# Changing a nanobody against the RimO N-terminal domain

The target is the MTTase N-terminal domain of ribosomal protein uS12 methylthiotransferase RimO from Lawsonia intracellularis.

Target sequence: LRCHAISLGCPKNRVDTERLLGSLGIPLTFIDYPNNADFVFINTCSFIHTAVQESVNTILQLVADVEELSEKPFIIVAGCFVGRYGEKILKKDIPEVDLWLDNKEIESWNEQILLALN

Starting nanobody, numbered sequentially along the chain: QVQLVESGGGVVQPGRSLRLSCAASGFTYEPSWMGWYRQAPGKQRELVARILEILGIYNYADSVKGRFTISRDNSKNTMYLQMNSLKPEDTAVYYCAAGTIRDGTGFGQHWGQGTQVTVSS

Computed backbone of the complex, before any changes:
Amino acid sequence: LRCHAISLGCPKNRVDTERLLGSLGIPLTFIDYPNNADFVFINTCSFIHTAVQESVNTILQLVADVEELSEKPFIIVAGCFVGRYGEKILKKDIPEVDLWLDNKEIESWNEQILLALN
Amino acid sequence: QVQLVESGGGVVQPGRSLRLSCAASGFTYEPSWMGWYRQAPGKQRELVARILEILGIYNYADSVKGRFTISRDNSKNTMYLQMNSLKPEDTAVYYCAAGTIRDGTGFGQHWGQGTQVTVSS
Repeated sequence: LRCHAISLGCPKNRVDTERLLGSLGIPLTFIDYPNNADFVFINTCSFIHTAVQESVNTILQLVADVEELSEKPFIIVAGCFVGRYGEKILKKDIPEVDLWLDNKEIESWNEQILLALN
Repeated sequence: QVQLVESGGGVVQPGRSLRLSCAASGFTYEPSWMGWYRQAPGKQRELVARILEILGIYNYADSVKGRFTISRDNSKNTMYLQMNSLKPEDTAVYYCAAGTIRDGTGFGQHWGQGTQVTVSS
């Protein structure tokens, strides 16, 4: 599978993203653009106001960039931003995202990702 | 049937202002989101502004921050884009867009036909 990964906020998010995706147990190829990706993974941070605006801007720009693609990638947004606001609210404001992963449930992220990609 | 109708586009000189309107009709329920996009010749469509109403967040492209203001009048089901201090790089077709979700099933996105904005001396 081809993955486009974006890590926002603090350096811990980048390390966590790389470790998570490396542990999925499926062959992944990381690519620099969302074009031709099977899925996009955005790891977010939300505990200061500027981080929230950065997360929203990144998510909405990614959604806009892939909207016109003939093969849209599956969009996964994970991390503190999701934990702050909750999937129910986020689904309503940004319905283009396919999977929201709460940072409080990080132990189940692998399972949820593998289930959604099957 | 869902319809989005843009109005307010035109030709203006740099530094001037325009206000775009988007009238939405045909929704069974209020749209879950509404926003403005634009497409300049030879470029990809880009997000200009979008309201995340439940989160209470107004998101703007960096190129328009401080100059453009998105707003919504729910009583008229109308969205606006106030565009101040217009620049030649703002020249584009501007689209109103809205998304709907019904009971966890998506109806997808809806787009207007677009309104041309041209900023030139």

The structures and binding effects described here may be plausible, but all are computed predictions and none has been measured.

## Step 1: I57G and I101S

What happens when two binder isoleucines shrink, through I57G in CDR2 and I101S in CDR3?

Result: The pair is predicted to be harmful, so the starting sequence remains the working design. Binder I57 rests against target V56, whereas glycine makes no lasting contact. Binder I101 lies against target P95, which serine only grazes. The binder's L52 also loses target V56, L60 and I94. Lost hydrophobic contact is a likely cause, though the two changes cannot be judged separately.

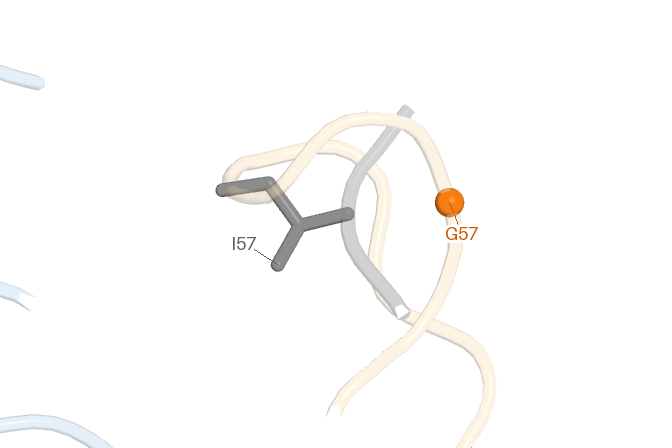
I57G with the old binder laid onto the new pose, the old side chain gray and the new one orange; target residues, blue in other close-ups, are too distant to be drawn. Throughout, dashed lines are the polar contacts of just the one model drawn; the text follows the consensus of the predictions, so the two can differ.

## Step 2: N59V

Does a nonpolar side chain, N59V in CDR2, make a difference?

Result: The variant scores about level with the working design and is not kept. Valine retains asparagine's contacts with target V56 and L60 and adds N57, while the backbone of binder Y58 and Y60 gains hydrogen bonds to the target. However, binder L52, L55 and I57 lose target L60, L90 and V56, respectively. The gains and losses may cancel.

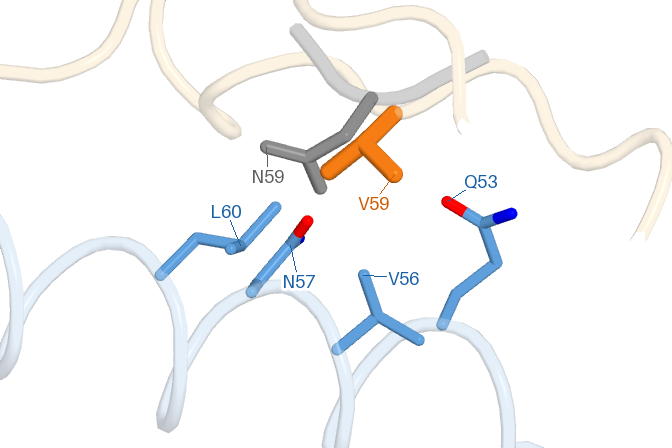
N59V with target Q53, V56, N57 and L60.

## Step 3: Q109Y

How does the binder fare with an aromatic ring from Q109Y in CDR3?

Result: Q109Y is expected to enhance affinity and enters the working design. Glutamine offers a hydrogen bond to target E67. Tyrosine lies against both E67 and E96 of the target and hydrogen-bonds to E96, so its broad ring and polar tip plausibly engage these glutamates more fully. Meanwhile, binder S32 trades its hydrogen bond to the target K92 backbone for contact with P95.

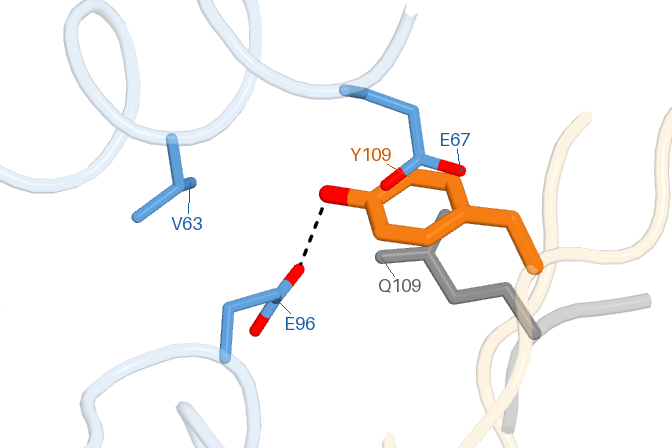
Q109Y with target V63, E67 and E96.

## Step 4: E53I and I101L

What follows from combining E53I in CDR2 with I101L in CDR3?

Result: By the model, this variant is more likely to bind, and both changes carry forward. Binder position 53 keeps its backbone hydrogen bond to target D93. Binder I101 only brushes target P95 at this stage, whereas leucine settles against target K92, and binder S32 regains its bond to the K92 backbone. Leucine may suit the lysine's hydrocarbon stem, and removing a negative charge near D93 may help, but neither effect is isolated.

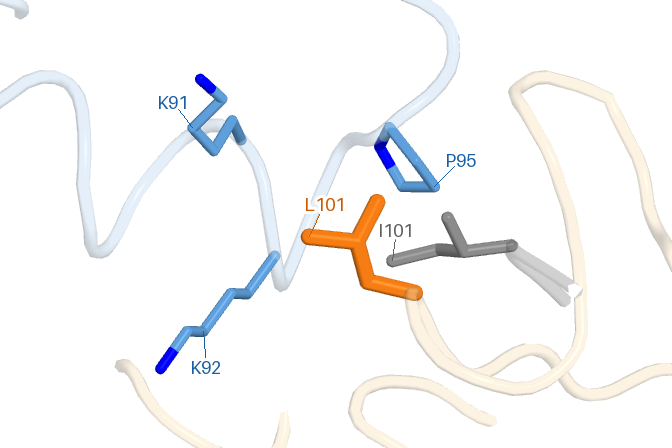
I101L with target K91, K92 and P95.

## Step 5: N59Y, F107W and Y109K

What do two larger side chains, N59Y and F107W, do alongside the positive charge of Y109K?

Result: Together they are predicted to be harmless but bring no clear gain, so the working design stands. Binder Y59 gives up target V56 and hydrogen-bonds to Q61. Binder W107 keeps phenylalanine's contact with target E96 and also meets P95, bonding to its backbone. Binder K109 replaces tyrosine's contacts with salt bridges to target E67 and E96. Losses elsewhere, including that of binder L47 against target L60, may offset the additions.

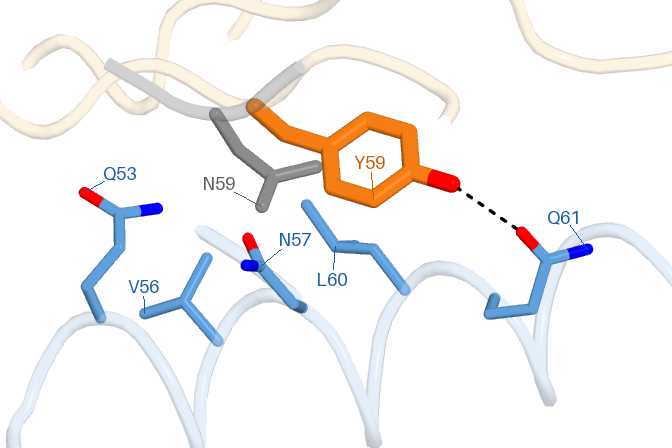
N59Y with target Q53, V56, N57, L60 and Q61.

## Step 6: I53N, F107W and Y109R

What if F107W comes with I53N and Y109R?

Result: This combination scores below the working design and is set aside. Binder N53 preserves the backbone bond to target D93, binder W107 covers target P95 and E96, and binder R109 forms salt bridges with target E67 and E96. In the framework, binder Q44 and R45 lose hydrogen bonds to target D65 and E68. The resemblance to step 5 makes I53N a suspect, although its own contacts do not explain the decline.

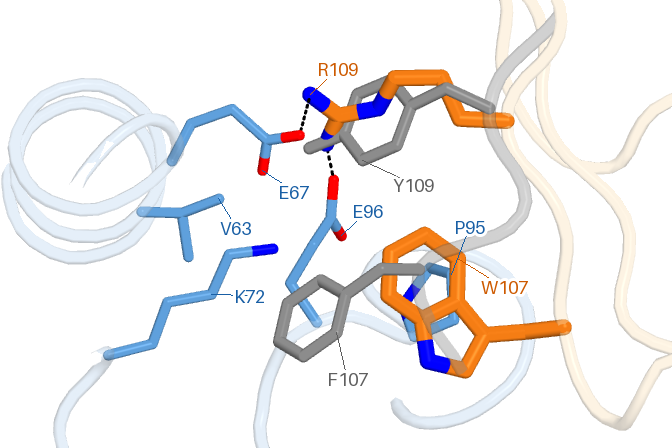
Y109R and F107W with target V63, E67, K72, P95 and E96.

## Step 7: I57L

Does it matter when I57L swaps one isomer for another?

Result: I57L is expected to reduce affinity sharply, and isoleucine stays. Leucine leaves target V56 and lies against target V52 and Y85. Binder W33 also loses target P95, and the framework hydrogen bonds from Q44 and R45 disappear, despite some gains in CDR2. Since both isomers are hydrophobic, shape is the likely issue: isoleucine's branch near the backbone may seat this loop better.

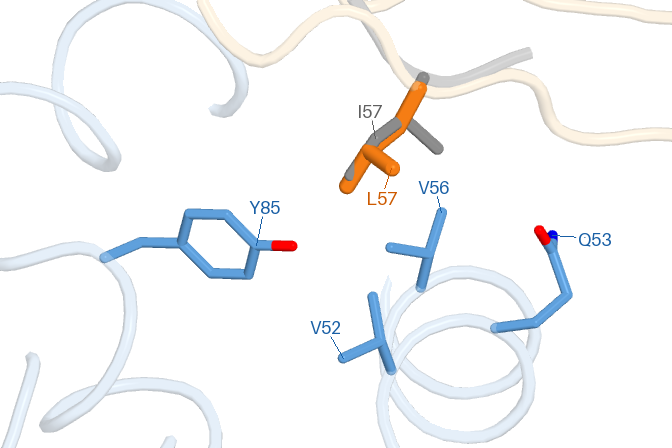
I57L with target V52, Q53, V56 and Y85.

## Step 8: S32E, L55K and F107K

How does the design respond to a new charge in each CDR, from S32E, L55K and F107K?

Result: The model makes this variant far less likely to bind, and it is dropped. No reliable placement on the target emerges, so only the old contacts offer clues. Binder S32 bonds to the target K92 backbone, binder F107 touches target E96, and binder L55 nestles against target Y85, I89 and D93. A charge beside the largely nonpolar Y85 and I89 could be costly, but any of the changes may contribute.

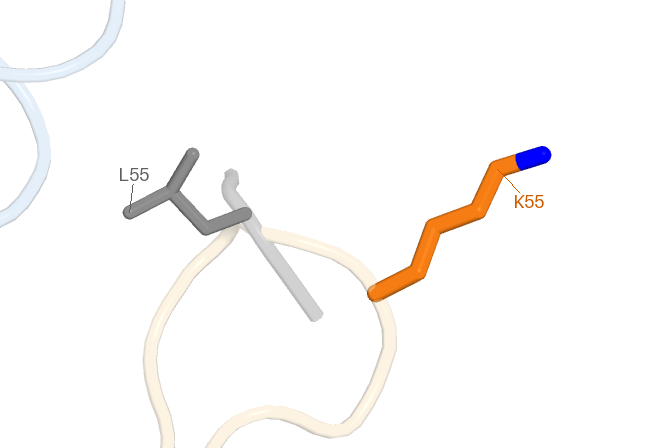
L55K, with the old binder laid onto the new pose.

## Step 9: N59S

What is the effect of a shorter polar side chain, N59S?

Result: The change is predicted to be neutral, and the working design keeps asparagine. Serine exchanges asparagine's close contact with target V56, N57 and L60 for a hydrogen bond to target N57. With valine also scoring about level, binder position 59 appears tolerant.

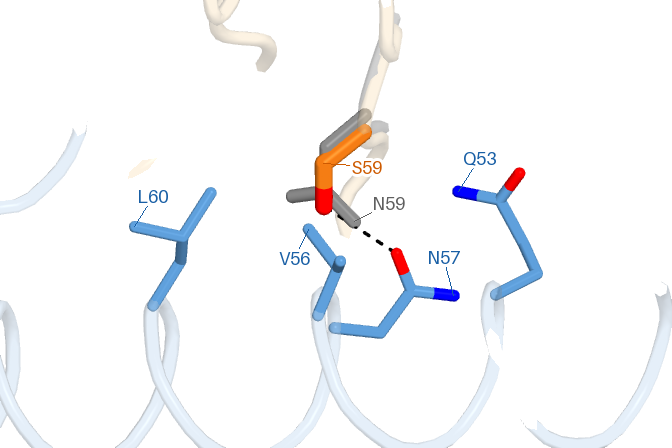
N59S with target Q53, V56, N57 and L60.

## Step 10: L55R, N59M and F107W

Where do L55R, N59M and F107W together leave the binder?

Result: The set is predicted to be very harmful and is not adopted. The modelled complex is too uncertain to assign new contacts. F107W and other substitutions at binder position 59 appear in neutral variants, so suspicion falls on L55R. As in step 8, a positive charge replaces the leucine that meets target Y85 and I89, though neither step tests that change alone.

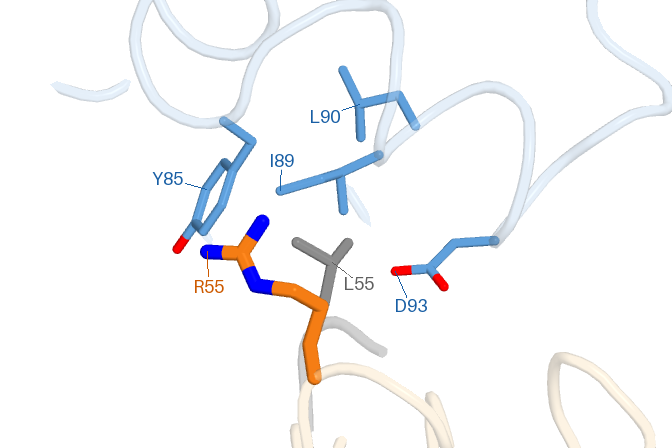
L55R with target Y85, I89, L90 and D93.

## Step 11: G106Y, F107D and Y109T

What comes of moving CDR3's aromatic bulk with G106Y, F107D and Y109T?

Result: The variant scores slightly above the working design and replaces it. Binder G106 has no stable partner, whereas tyrosine rests against target P95. Binder D107 and T109 make no lasting contact, giving up the hold of the former rings around target E67 and E96. Aromatic rings often pair well with proline, so Y106 may compensate for those losses, but the small gain belongs to the whole set.

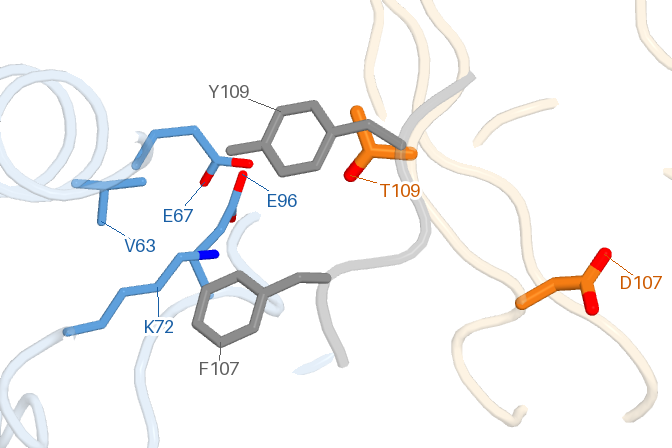
Y109T and F107D with target V63, E67, K72 and E96.

## Step 12: Y58T

How does replacing a CDR2 ring through Y58T affect the design?

Result: Lower affinity is expected, so tyrosine remains. Binder Y58 only skims target Q53, while threonine hydrogen-bonds to it through the backbone. Contacts appear in CDR1, but binder I53 loses its bond to target D93, and binder Q44 and L47 lose target D65 and L60. The tyrosine may support the binder's shape despite having little direct contact.

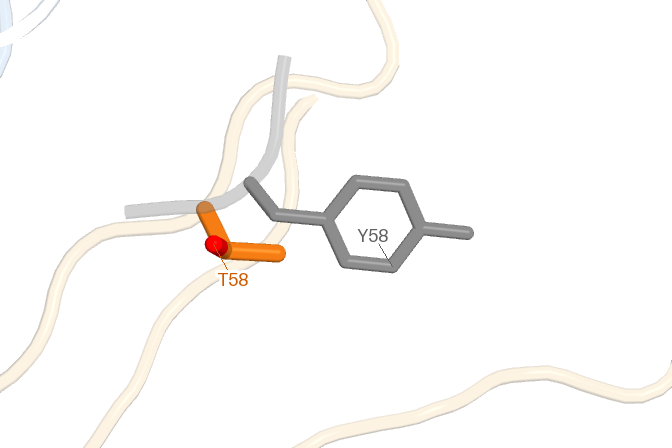
Y58T, with no target residue near enough to be drawn.

## Step 13: W33Y

What does exchanging aromatic residues in CDR1, W33Y, do?

Result: W33Y scores below the working design and is left out. Both rings lie against target P95. Elsewhere, binder R45 gains a salt bridge to target E67, while binder Q44 loses its bond to target D65 and binder N59 no longer rests against target N57. These contacts give no clear explanation, though tryptophan's larger face may cover the proline better.

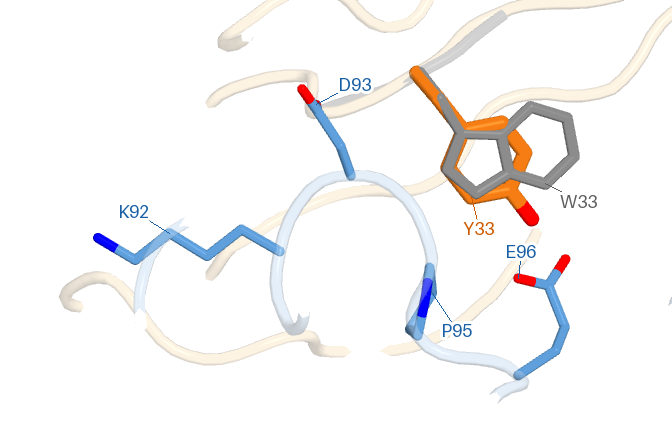
W33Y with target K92, D93, P95 and E96.

## Step 14: I53N, I54L and L101A

How do I53N, I54L and L101A act together?

Result: Binding is less likely by the model, and the working design is unchanged. Binder N53 loses the backbone bond to target D93. Binder L54 retains target K92 and D93 but loses I89, and binder A101 touches target P95 in place of K92. Binder S32 loses its bond to target K92, and binder I57 leaves target V56. A looser fit along target I89 to D93 is plausible, with no single change shown to be responsible.

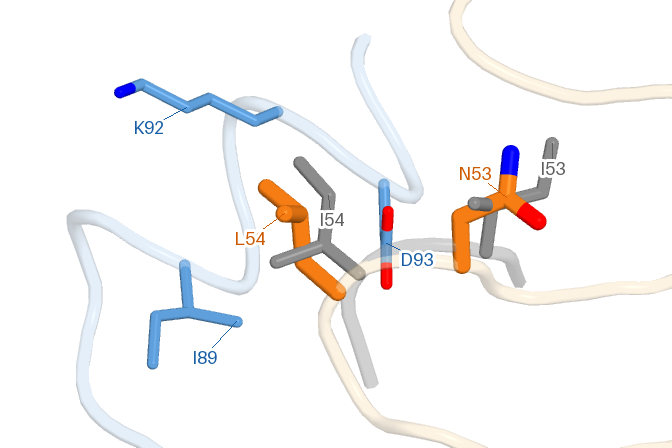
I54L and I53N with target I89, K92 and D93.

## The final design: E53I, I101L, G106Y, F107D and Q109T

The best design overall comes from step 11 and builds on steps 3 and 4. It scores far above the start, and its interface is predicted with confidence.

Final sequence: QVQLVESGGGVVQPGRSLRLSCAASGFTYEPSWMGWYRQAPGKQRELVARILIILGIYNYADSVKGRFTISRDNSKNTMYLQMNSLKPEDTAVYYCAAGTLRDGTYDGTHWGQGTQVTVSS

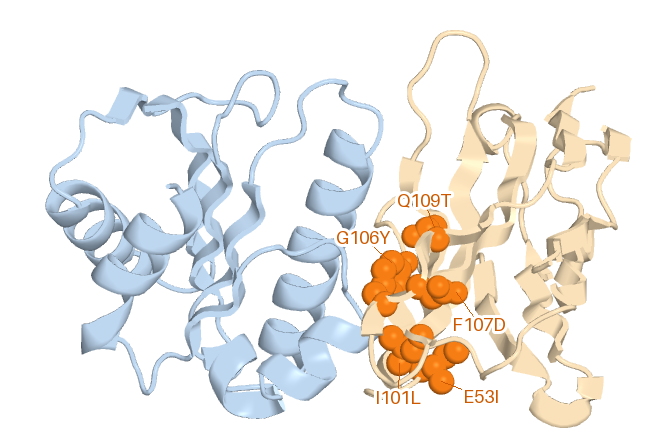
The whole final complex, with the target pale blue, the binder pale orange and side chains that differ from the start as orange spheres.

## What this target wants from a binder

The predictions favor a hydrophobic CDR2. Binder L52 and I57 meet target V56, binder I54 and L55 meet target I89, and the backbone of binder positions 53 to 55 hydrogen-bonds to target D93. Around this core they favor aromatic residues at binder 33 and probably 106 against target P95, with binder S32 and L101 beside target K92. Binder R45 and R50, never varied, supply salt bridges to target E68 and E96.

Binder positions 59, 107 and 109 accept varied chemistry, and extra salt bridges from 109 bring no evident gain. The predictions argue against I57L, W33Y and Y58T individually. Combined changes also suggest avoiding asparagine at binder 53, glycine at 57 and, especially, a positive charge at 55.